Reshaping a minibinder for a bacterial DUF4365 protein

The target was a bacterial protein containing a DUF4365 domain, and the sequence used may represent just one domain of it.

Target sequence: MTIRQSRPYIIGRRGELIAELFLQDLNPSFVAKPTTDFGYDFFVGFPNSDGGINNYAVQVKATERPVPSSVPISTTIYERLTHSNIPALLLVIDVKQNRLFYSWLKSESTGGSRKVNTIMVPVKEIDDVAEEELRKLLAG

The starting design was a minibinder of 63 residues: MYLRVRYYRVDDNGNLLSDKPISTLYFDPNIDDEFLYEIIKLLMKPHEEHYGTKIKYTIEEVD

Computed backbone of the complex, before any changes:
């Protein structure tokens, strides 16, 4: 018997490595990867001006396809990410082109009447300007 | 109403090294307890490693 890794698993692992490298380049205090499936891929801490740490949750999606202007997120994951009151960053990784996209996930009034399996989240490509803006926001 | 979790540096006896928290998290009071404590515990070790001290946390209900 041989152990085989599916294509979605390989893509997901590559995306997580690219995301972790990107997060480390932002000079965090730590990058923690949960061992339990919380629906988050990383928690990151960044030093603030008060001598403490600002904490952020990070979800990673990886694809071999061009990233559209909006990406689908499971409603369950989206609600979990937005209801913890920890600021949540979505990273979307095009692993073929090595292009990164992001969105800050904010709690929205979704109401109980909407019964959809996915939510469309708009994303922005991370260029030098966006990266600098992220550094400023993360340091808070 | 929120649940406020604060992390503090402590010495080996559990005494506060500073009365200023090093990190603060807010949670919806309806959060699942298992999920809450998993997040709290997950973040303990990264803070301990960053500061080189033991860490203590508190949980409070706040308006």
């Amino acid at each position: 018997m041989t152990i085989r890794q599916s294509r979605p698993y390989i893509i997901g692992r590559r995306g997580e490595l690219i995301a972790e490298l990107f997060l480390q380049d932002l000079n965090p205090s730590f990058v923690a990867k949960p061992t339990t499936d919380f629906g988050y891929d990383f928690f990151v801490g960044f030093p603030n001006s008060d001598g403490g740490i600002n904490n952020y949750a990070v979800q990673v999606k990886a694809t071999e396809r061009p990233v559209p202007s909006s990406v689908p997120i499971s409603t369950t994951i989206y609600e979990r990410l937005t209801h913890s009151n920890i600021p949540a960053l979505l990273l979307v990784i095009d692993v073929k082109q090595n292009r990164l996209f992001y969105s800050w996930l904010k709690s929205e009034s979704t109401g109980g009447s909407r019964k959809v399996n996915t939510i469309m989240v708009p994303v922005k490509e991370i260029d030098d300007v966006a990266e600098e803006e992220l550094r400023k926001l993360l340091a808070g | 109403m929120y649940l406020r979790v604060r992390y503090y540096r402590v010495d080996d006896n559990g005494n506060l090294l500073s009365d200023k928290p090093i990190s603060t998290l807010y949670f919806d009071p309806n959060i699942d307890d298992e999920f809450l404590y998993e997040i709290i515990k997950l973040l303990m070790k990264p803070h301990e490693e960053h500061y080189g001290t033991k860490i203590k946390y508190t949980i409070e209900e706040v308006d």

The site on the target included strand residues S29, F30, F43, I53 and N55, loop residues P34, F38, D50 and S84 to I86, and H83 in a helix. The binder met it mainly with its second strand and first helix. All structures and binding effects here are model predictions, and experiments might show something different. Each step applied several replacements to the reference, the best design so far, and was compared with it.

Step 1 introduced F27R and D28H into the starting design, and predicted affinity fell sharply. Binder F27, on the second strand, had packed against target I86, while D28 in the following loop only grazed target H83 and N85. The variant could not be placed reliably, so its contacts were unknown. A charged arginine was plausibly a poor partner for isoleucine.

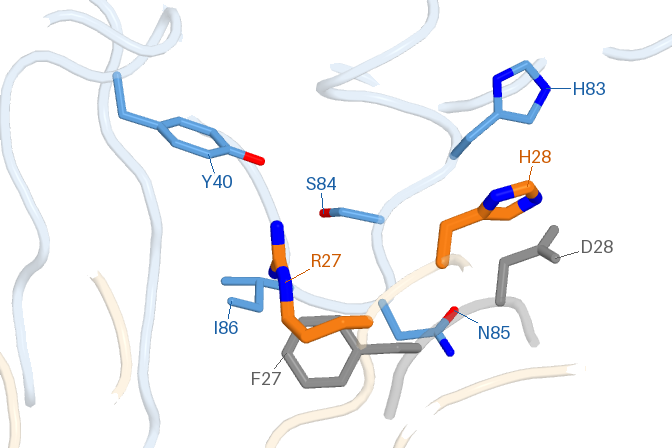
F27R and D28H near target H83, N85 and I86, with old side chains gray, new ones orange and target residues blue. Each close-up shows one of several predicted models, with close polar atoms joined by dashes; only those that persist from model to model count as bonds in the text.

In step 2, L25N with F27M was predicted to impair binding. Both original strand residues had touched target I86, and L25 also lay against target N55. No dependable pose emerged. Asparagine is polar and methionine is more flexible than a ring, so the pair may have loosened the hydrophobic cover over the isoleucine.

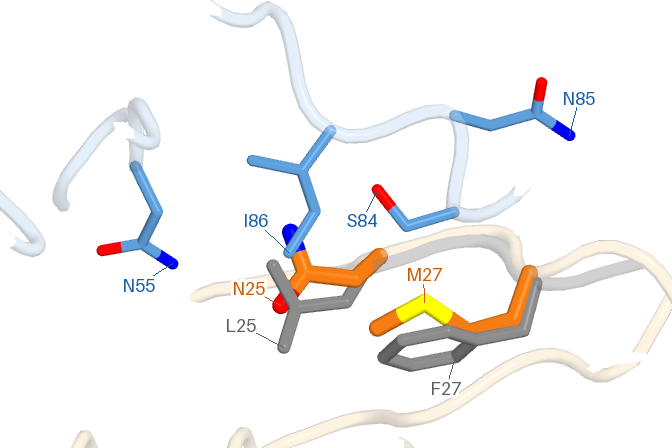
L25N and F27M with target N55, S84, N85 and I86.

Step 3 combined I39H and Y51R, and the design ranked far worse. In the binder helix, I39 had rested on target F43, while Y51 packed on target I53 and hydrogen bonded to the backbone of target G51. The new arrangement was uncertain, but both replacements brought more polar groups to hydrophobic partners, a possible reason for the loss.

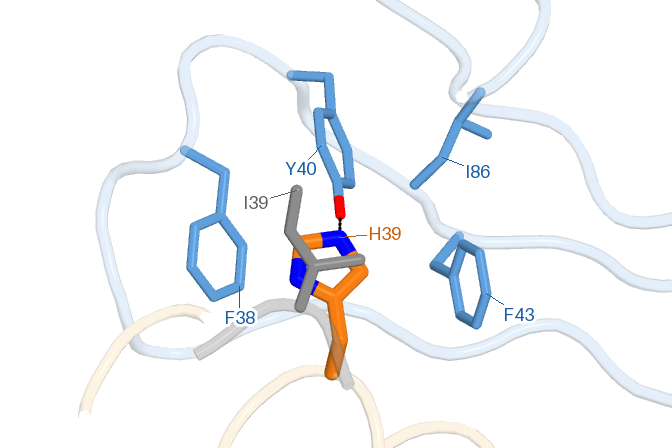
I39H beside target F38, Y40, F43 and I86.

With L43F and H50D in step 4, the binder became much less likely to bind, by the model. Its helix residue L43 had contacted target F30 and F43, and its H50 had contacted target S29 and I53. The complex was not modelled with confidence. The larger ring could have crowded the two phenylalanines, or the aspartate could have been costly to shield from water.

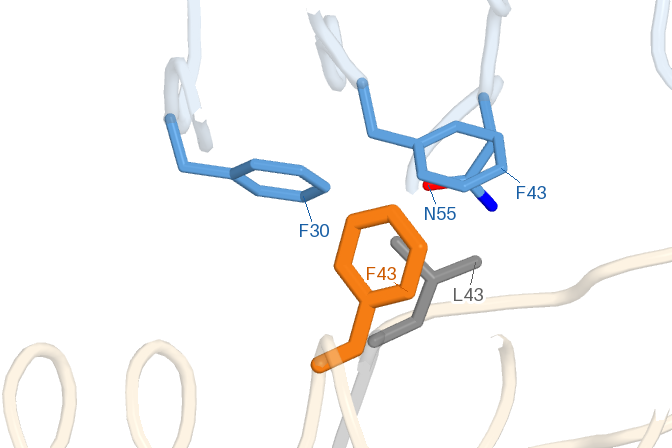
L43F among target F30, F43 and N55.

Step 5 made the replacements Y2N, K20Y, Y26H and F27M, and predicted affinity fell. Binder Y2 and Y26 had only brushed the target loop around N85. Firmer contacts came from K20, hydrogen bonded to the backbone of target D50, and from F27 against target I86. With so many changes and no trustworthy pose, the cause could not be singled out.

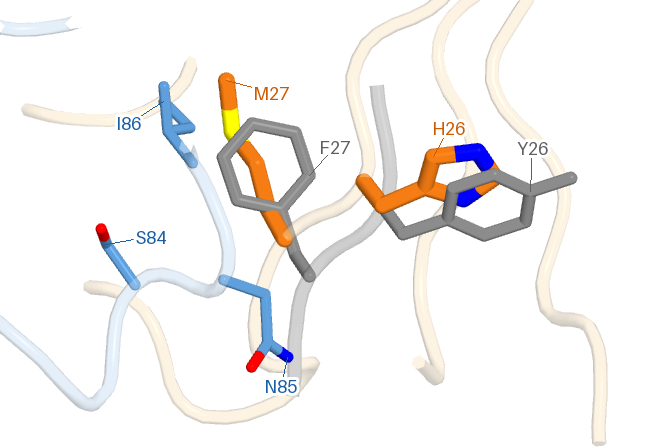
Y26H and F27M beside target S84, N85 and I86.

Step 6 paired K20Y with F27R and was predicted to be very harmful. The binder gave up the loop lysine that had reached target D50 and the ring that had covered target I86, and its position became unclear. Both designs containing F27R had now fared very poorly, suggesting that charge was unwelcome there, although neither tested it alone.

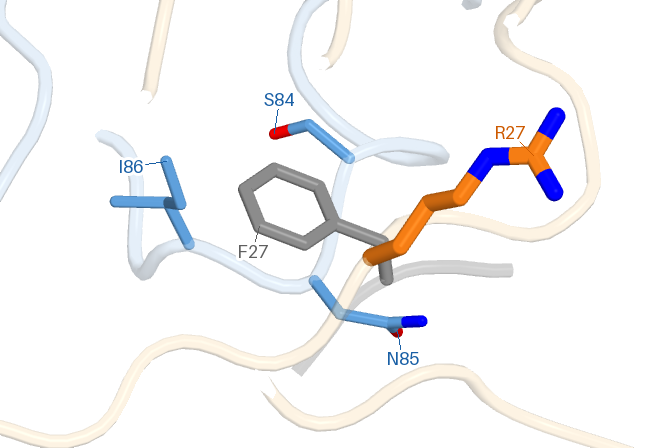
F27R near target S84, N85 and I86, with the variant laid onto the earlier design's pose.

L25S and F35I, in step 7, lowered predicted affinity greatly. Binder L25 had packed against target N55 and I86, and F35 in the helix against target F38, Y40 and R80. No convincing complex was obtained. Serine removes most of leucine's hydrophobic surface, whereas isoleucine remains nonpolar, so the strand replacement was perhaps the more damaging one.

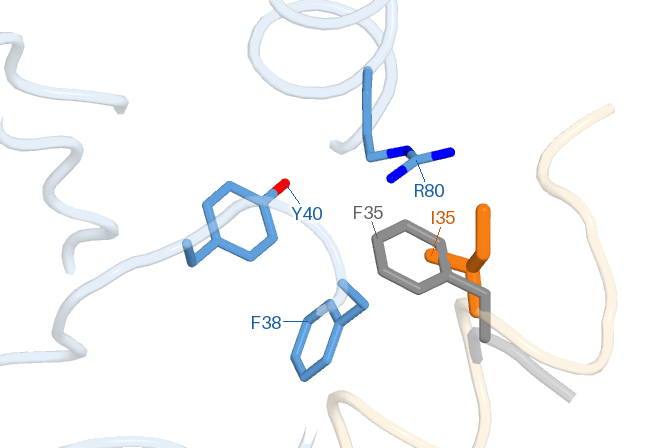
F35I facing target F38, Y40 and R80.

Step 8 brought in S23Q and H50L, and the result ranked far below the reference. On the binder strand, S23 had hydrogen bonded to target N55 and to the backbone of target I53, while helix residue H50 lay on target S29 and I53. The variant had no settled pose. Glutamine can also form hydrogen bonds, but its longer reach may not have suited a gap that serine spanned.

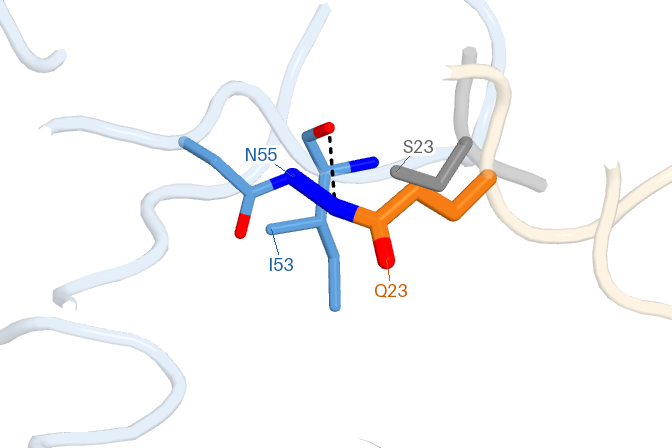
S23Q next to target I53 and N55.

The model judged step 9, F27W with E38R, less likely to bind. Binder F27 had touched target I86, and E38 in the helix had leaned on target F38. The new contacts could not be established. Tryptophan kept an aromatic ring but may have been too bulky, and the charge reversal in the helix could also have contributed.

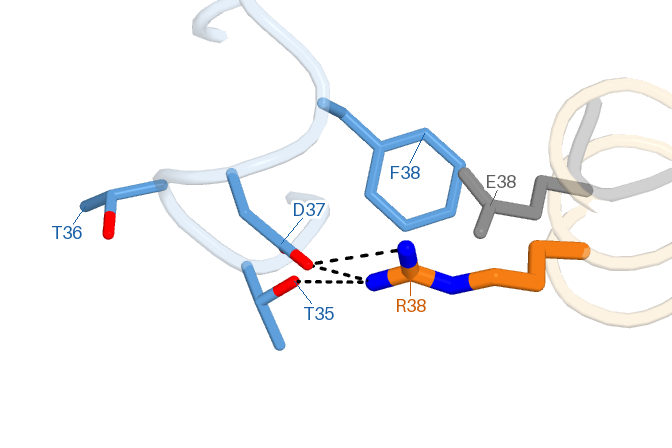
E38R near target T35, T36, D37 and F38.

In step 10, H47W and Y51V were predicted to impair binding severely. In the binder helix, H47 had packed on target F30, and Y51 had engaged target G51 and I53. The model found no reliable placement. One ring grew and the other disappeared, which may have spoiled the fit even though both new residues were hydrophobic.

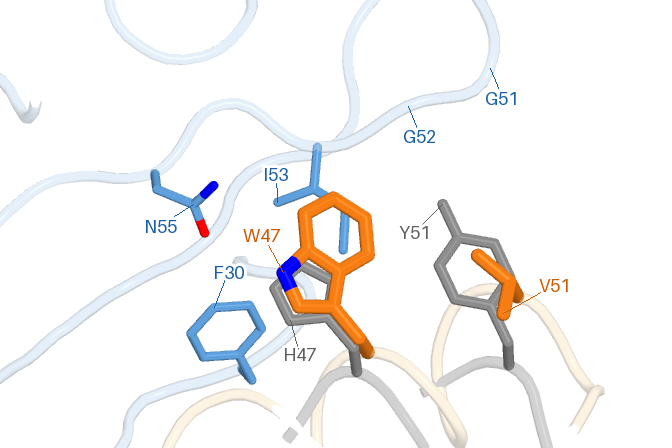
H47W and Y51V with target F30, G51, G52, I53 and N55.

Step 11 tested I22W with I39V, and predicted affinity dropped steeply. Binder I22 had formed a backbone hydrogen bond with target I53, as neighboring strands do in a sheet, and I39 had touched target F43. The pose became doubtful. Tryptophan might have obstructed the strand pairing, while the shorter valine might have left a gap in the packing.

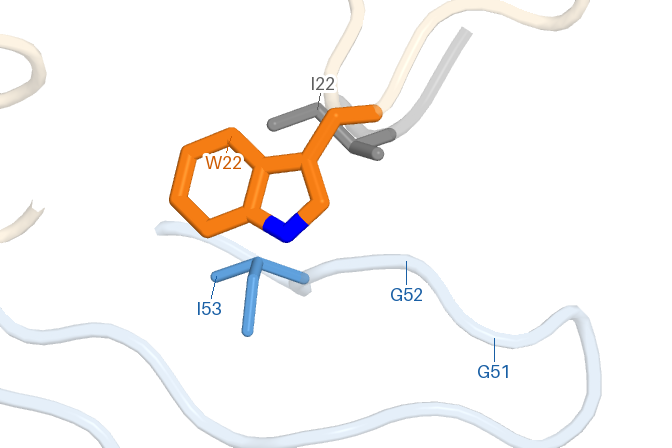
I22W beside target G51, G52 and I53.

E38Q and L43Y made up step 12, which ranked worse. Binder E38 had contacted target F38, and L43 had nestled against target F30 and F43. Again there was no secure pose. As in step 4, a ring had replaced this leucine, hinting at limited room, though the glutamine's part was unknown. The starting design remained the reference.

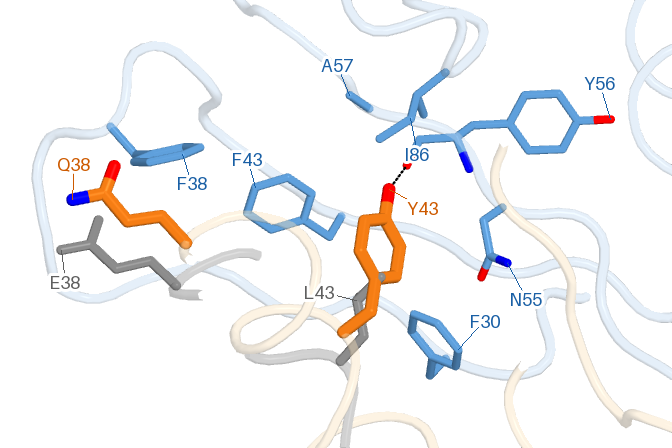
E38Q and L43Y with target F30, F38, F43 and I86 among the surrounding residues.

Step 13 introduced N30D and H50V, and predicted affinity rose. Binder loop position 30 had no steady target contact before or after. Valine at binder position 50 kept the histidine's contacts with target S29 and I53. Elsewhere, binder D28 gained packing on target H83 and a hydrogen bond to target N85, and binder I39 reached target I86. A compact nonpolar residue may have let the helix settle better, but the two replacements were not separated. This design became the reference.

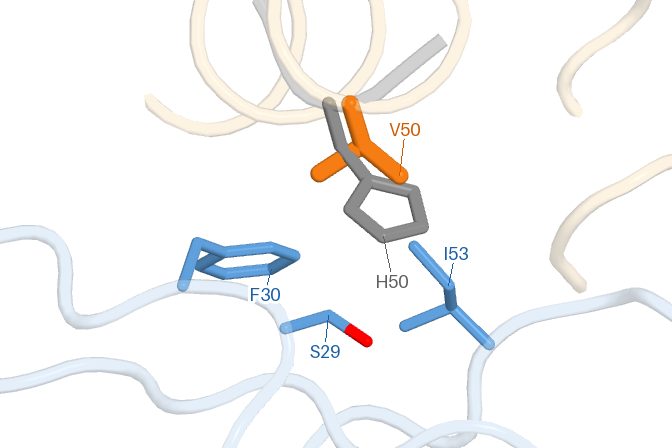
H50V against target S29, F30 and I53.

In step 14, I39Y with H47N was predicted to be strongly harmful. In the new reference, binder I39 packed on target F43 and I86, and H47 on target F30 and I53. The variant could not be positioned confidently. Tyrosine may have overfilled the first space, and asparagine offered no ring to cover the second.

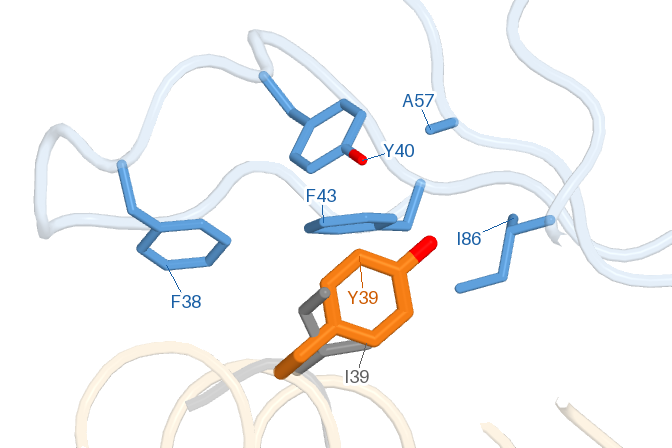
I39Y among target F38, Y40, F43, A57 and I86.

Step 15 combined Y2F, L25M, F27V and I39N, leaving the design far less likely to bind, by the model. Binder Y2, on the first strand, had packed on target N85, while L25, F27 and I39 all touched target I86. The resulting pose was unreliable. Reshaping that whole cluster and adding a polar asparagine probably disrupted its packing.

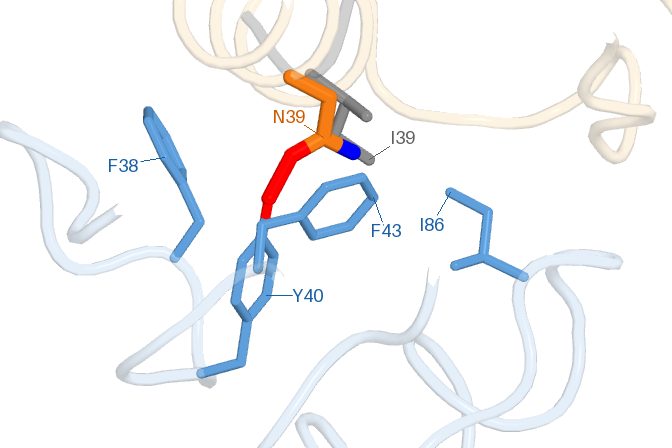
I39N near target F38, Y40, F43 and I86.

I22V and E38S, in step 16, were predicted to improve binding. Binder V22 preserved the backbone hydrogen bond with target I53, consistent with valine's preference for strands. Binder S38 lost the contact that glutamate had made with target F38, and binder I39 no longer touched target I86. The contacts therefore did not explain the gain. Both replacements were carried into the new reference.

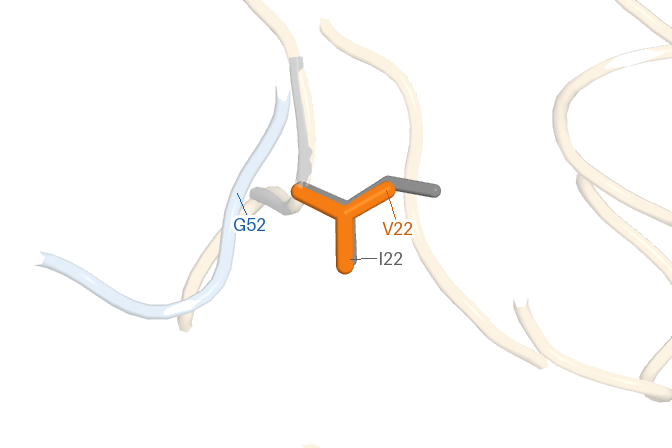
I22V beside target G52.

Step 17 applied V22I and H47D, and predicted affinity fell a long way. Binder V22 had paired with the backbone of target I53, and H47 had covered target F30 and I53. No credible pose remained. Since isoleucine merely restored a residue present in earlier references, the likelier cause was the aspartate, a charge facing two hydrophobic side chains.

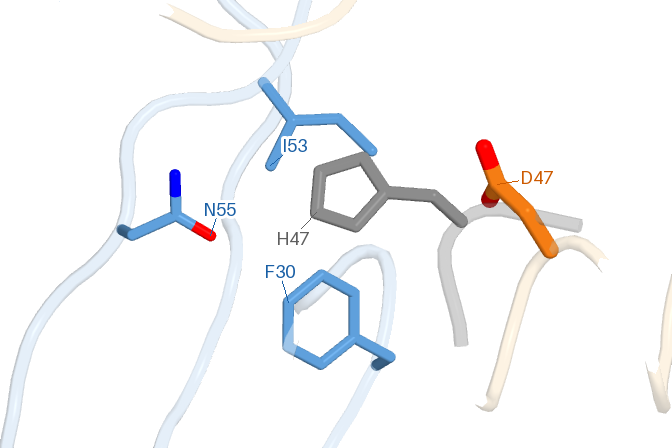
H47D near target F30, I53 and N55, with the variant laid onto the earlier design's pose.

Step 18 made the replacements D28A, F35I, P46E and Y51F, and the design ranked better, becoming the reference. Binder A28 still packed on target H83, but a backbone hydrogen bond to target S84 took the place of those to H83 and N85. Binder I35 kept target F38 while losing Y40 and R80. Binder E46 retained target F30 and added A32, and removing proline may have steadied the helix. Binder F51, lacking the hydroxyl, lost the hydrogen bond to target G51 but packed on target G52 and I53.

Elsewhere, binder F27, L42 and V50 lost contact with target S84, F43 and I53, respectively. No single replacement could be credited. F35I had also appeared in step 7, showing that the same replacement can belong to designs with opposite outcomes.

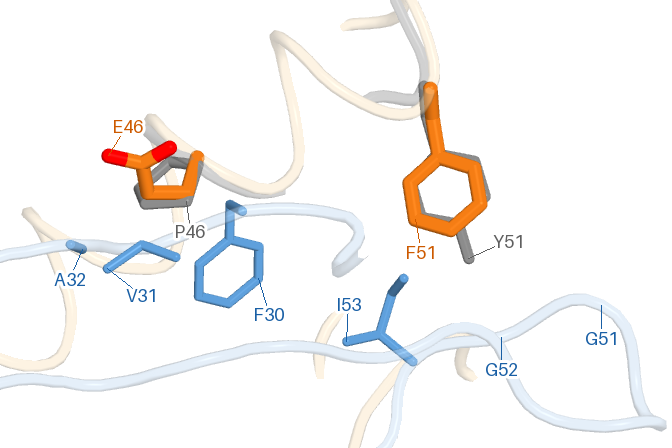
P46E and Y51F with target F30, A32, G51, G52 and I53.

The design from step 18 was the best overall, ranking far above the start with a confidently predicted interface. It carried I22V, D28A, N30D, F35I, E38S, P46E, H50V and Y51F.

Final sequence: MYLRVRYYRVDDNGNLLSDKPVSTLYFAPDIDDEILYSIIKLLMKEHEEVFGTKIKYTIEEVD

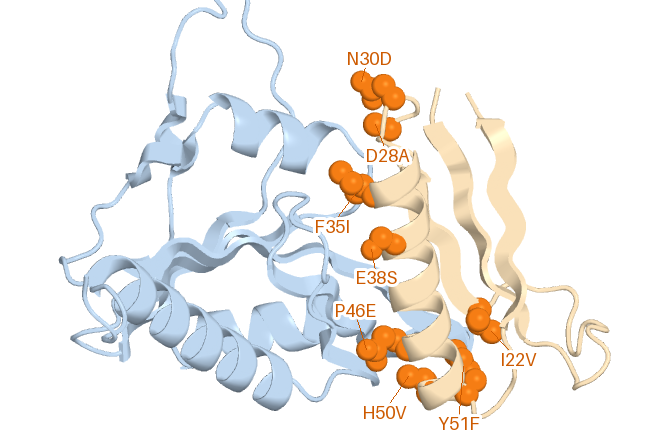
The whole final complex, with the target pale blue, the binder pale orange and side chains that differ from the start as orange spheres.

The predictions favored a binder that combined strand hydrogen bonds with close hydrophobic packing. Binder V22 and Y26 bonded through their backbones to target I53 and N85, the small S23 bonded to target I53 and N55, and L25 and F27 covered target I86. At the edges, binder K20 formed a salt bridge with target D50, and D30 hydrogen bonded to target H83.

Along the helix, the model favored aliphatic side chains at binder positions 35, 39, 42 and 43, facing target F38, F43, P34 and F30. It also favored keeping H47 over target F30 and I53, with a compact valine at binder position 50 and an aromatic ring at 51. Because replacements always came in groups, the cautions are inferences: avoid polar or charged residues at binder positions 25, 27 and 39, charge at 47, 50 and 51, and extra bulk at 22, 23 and 43.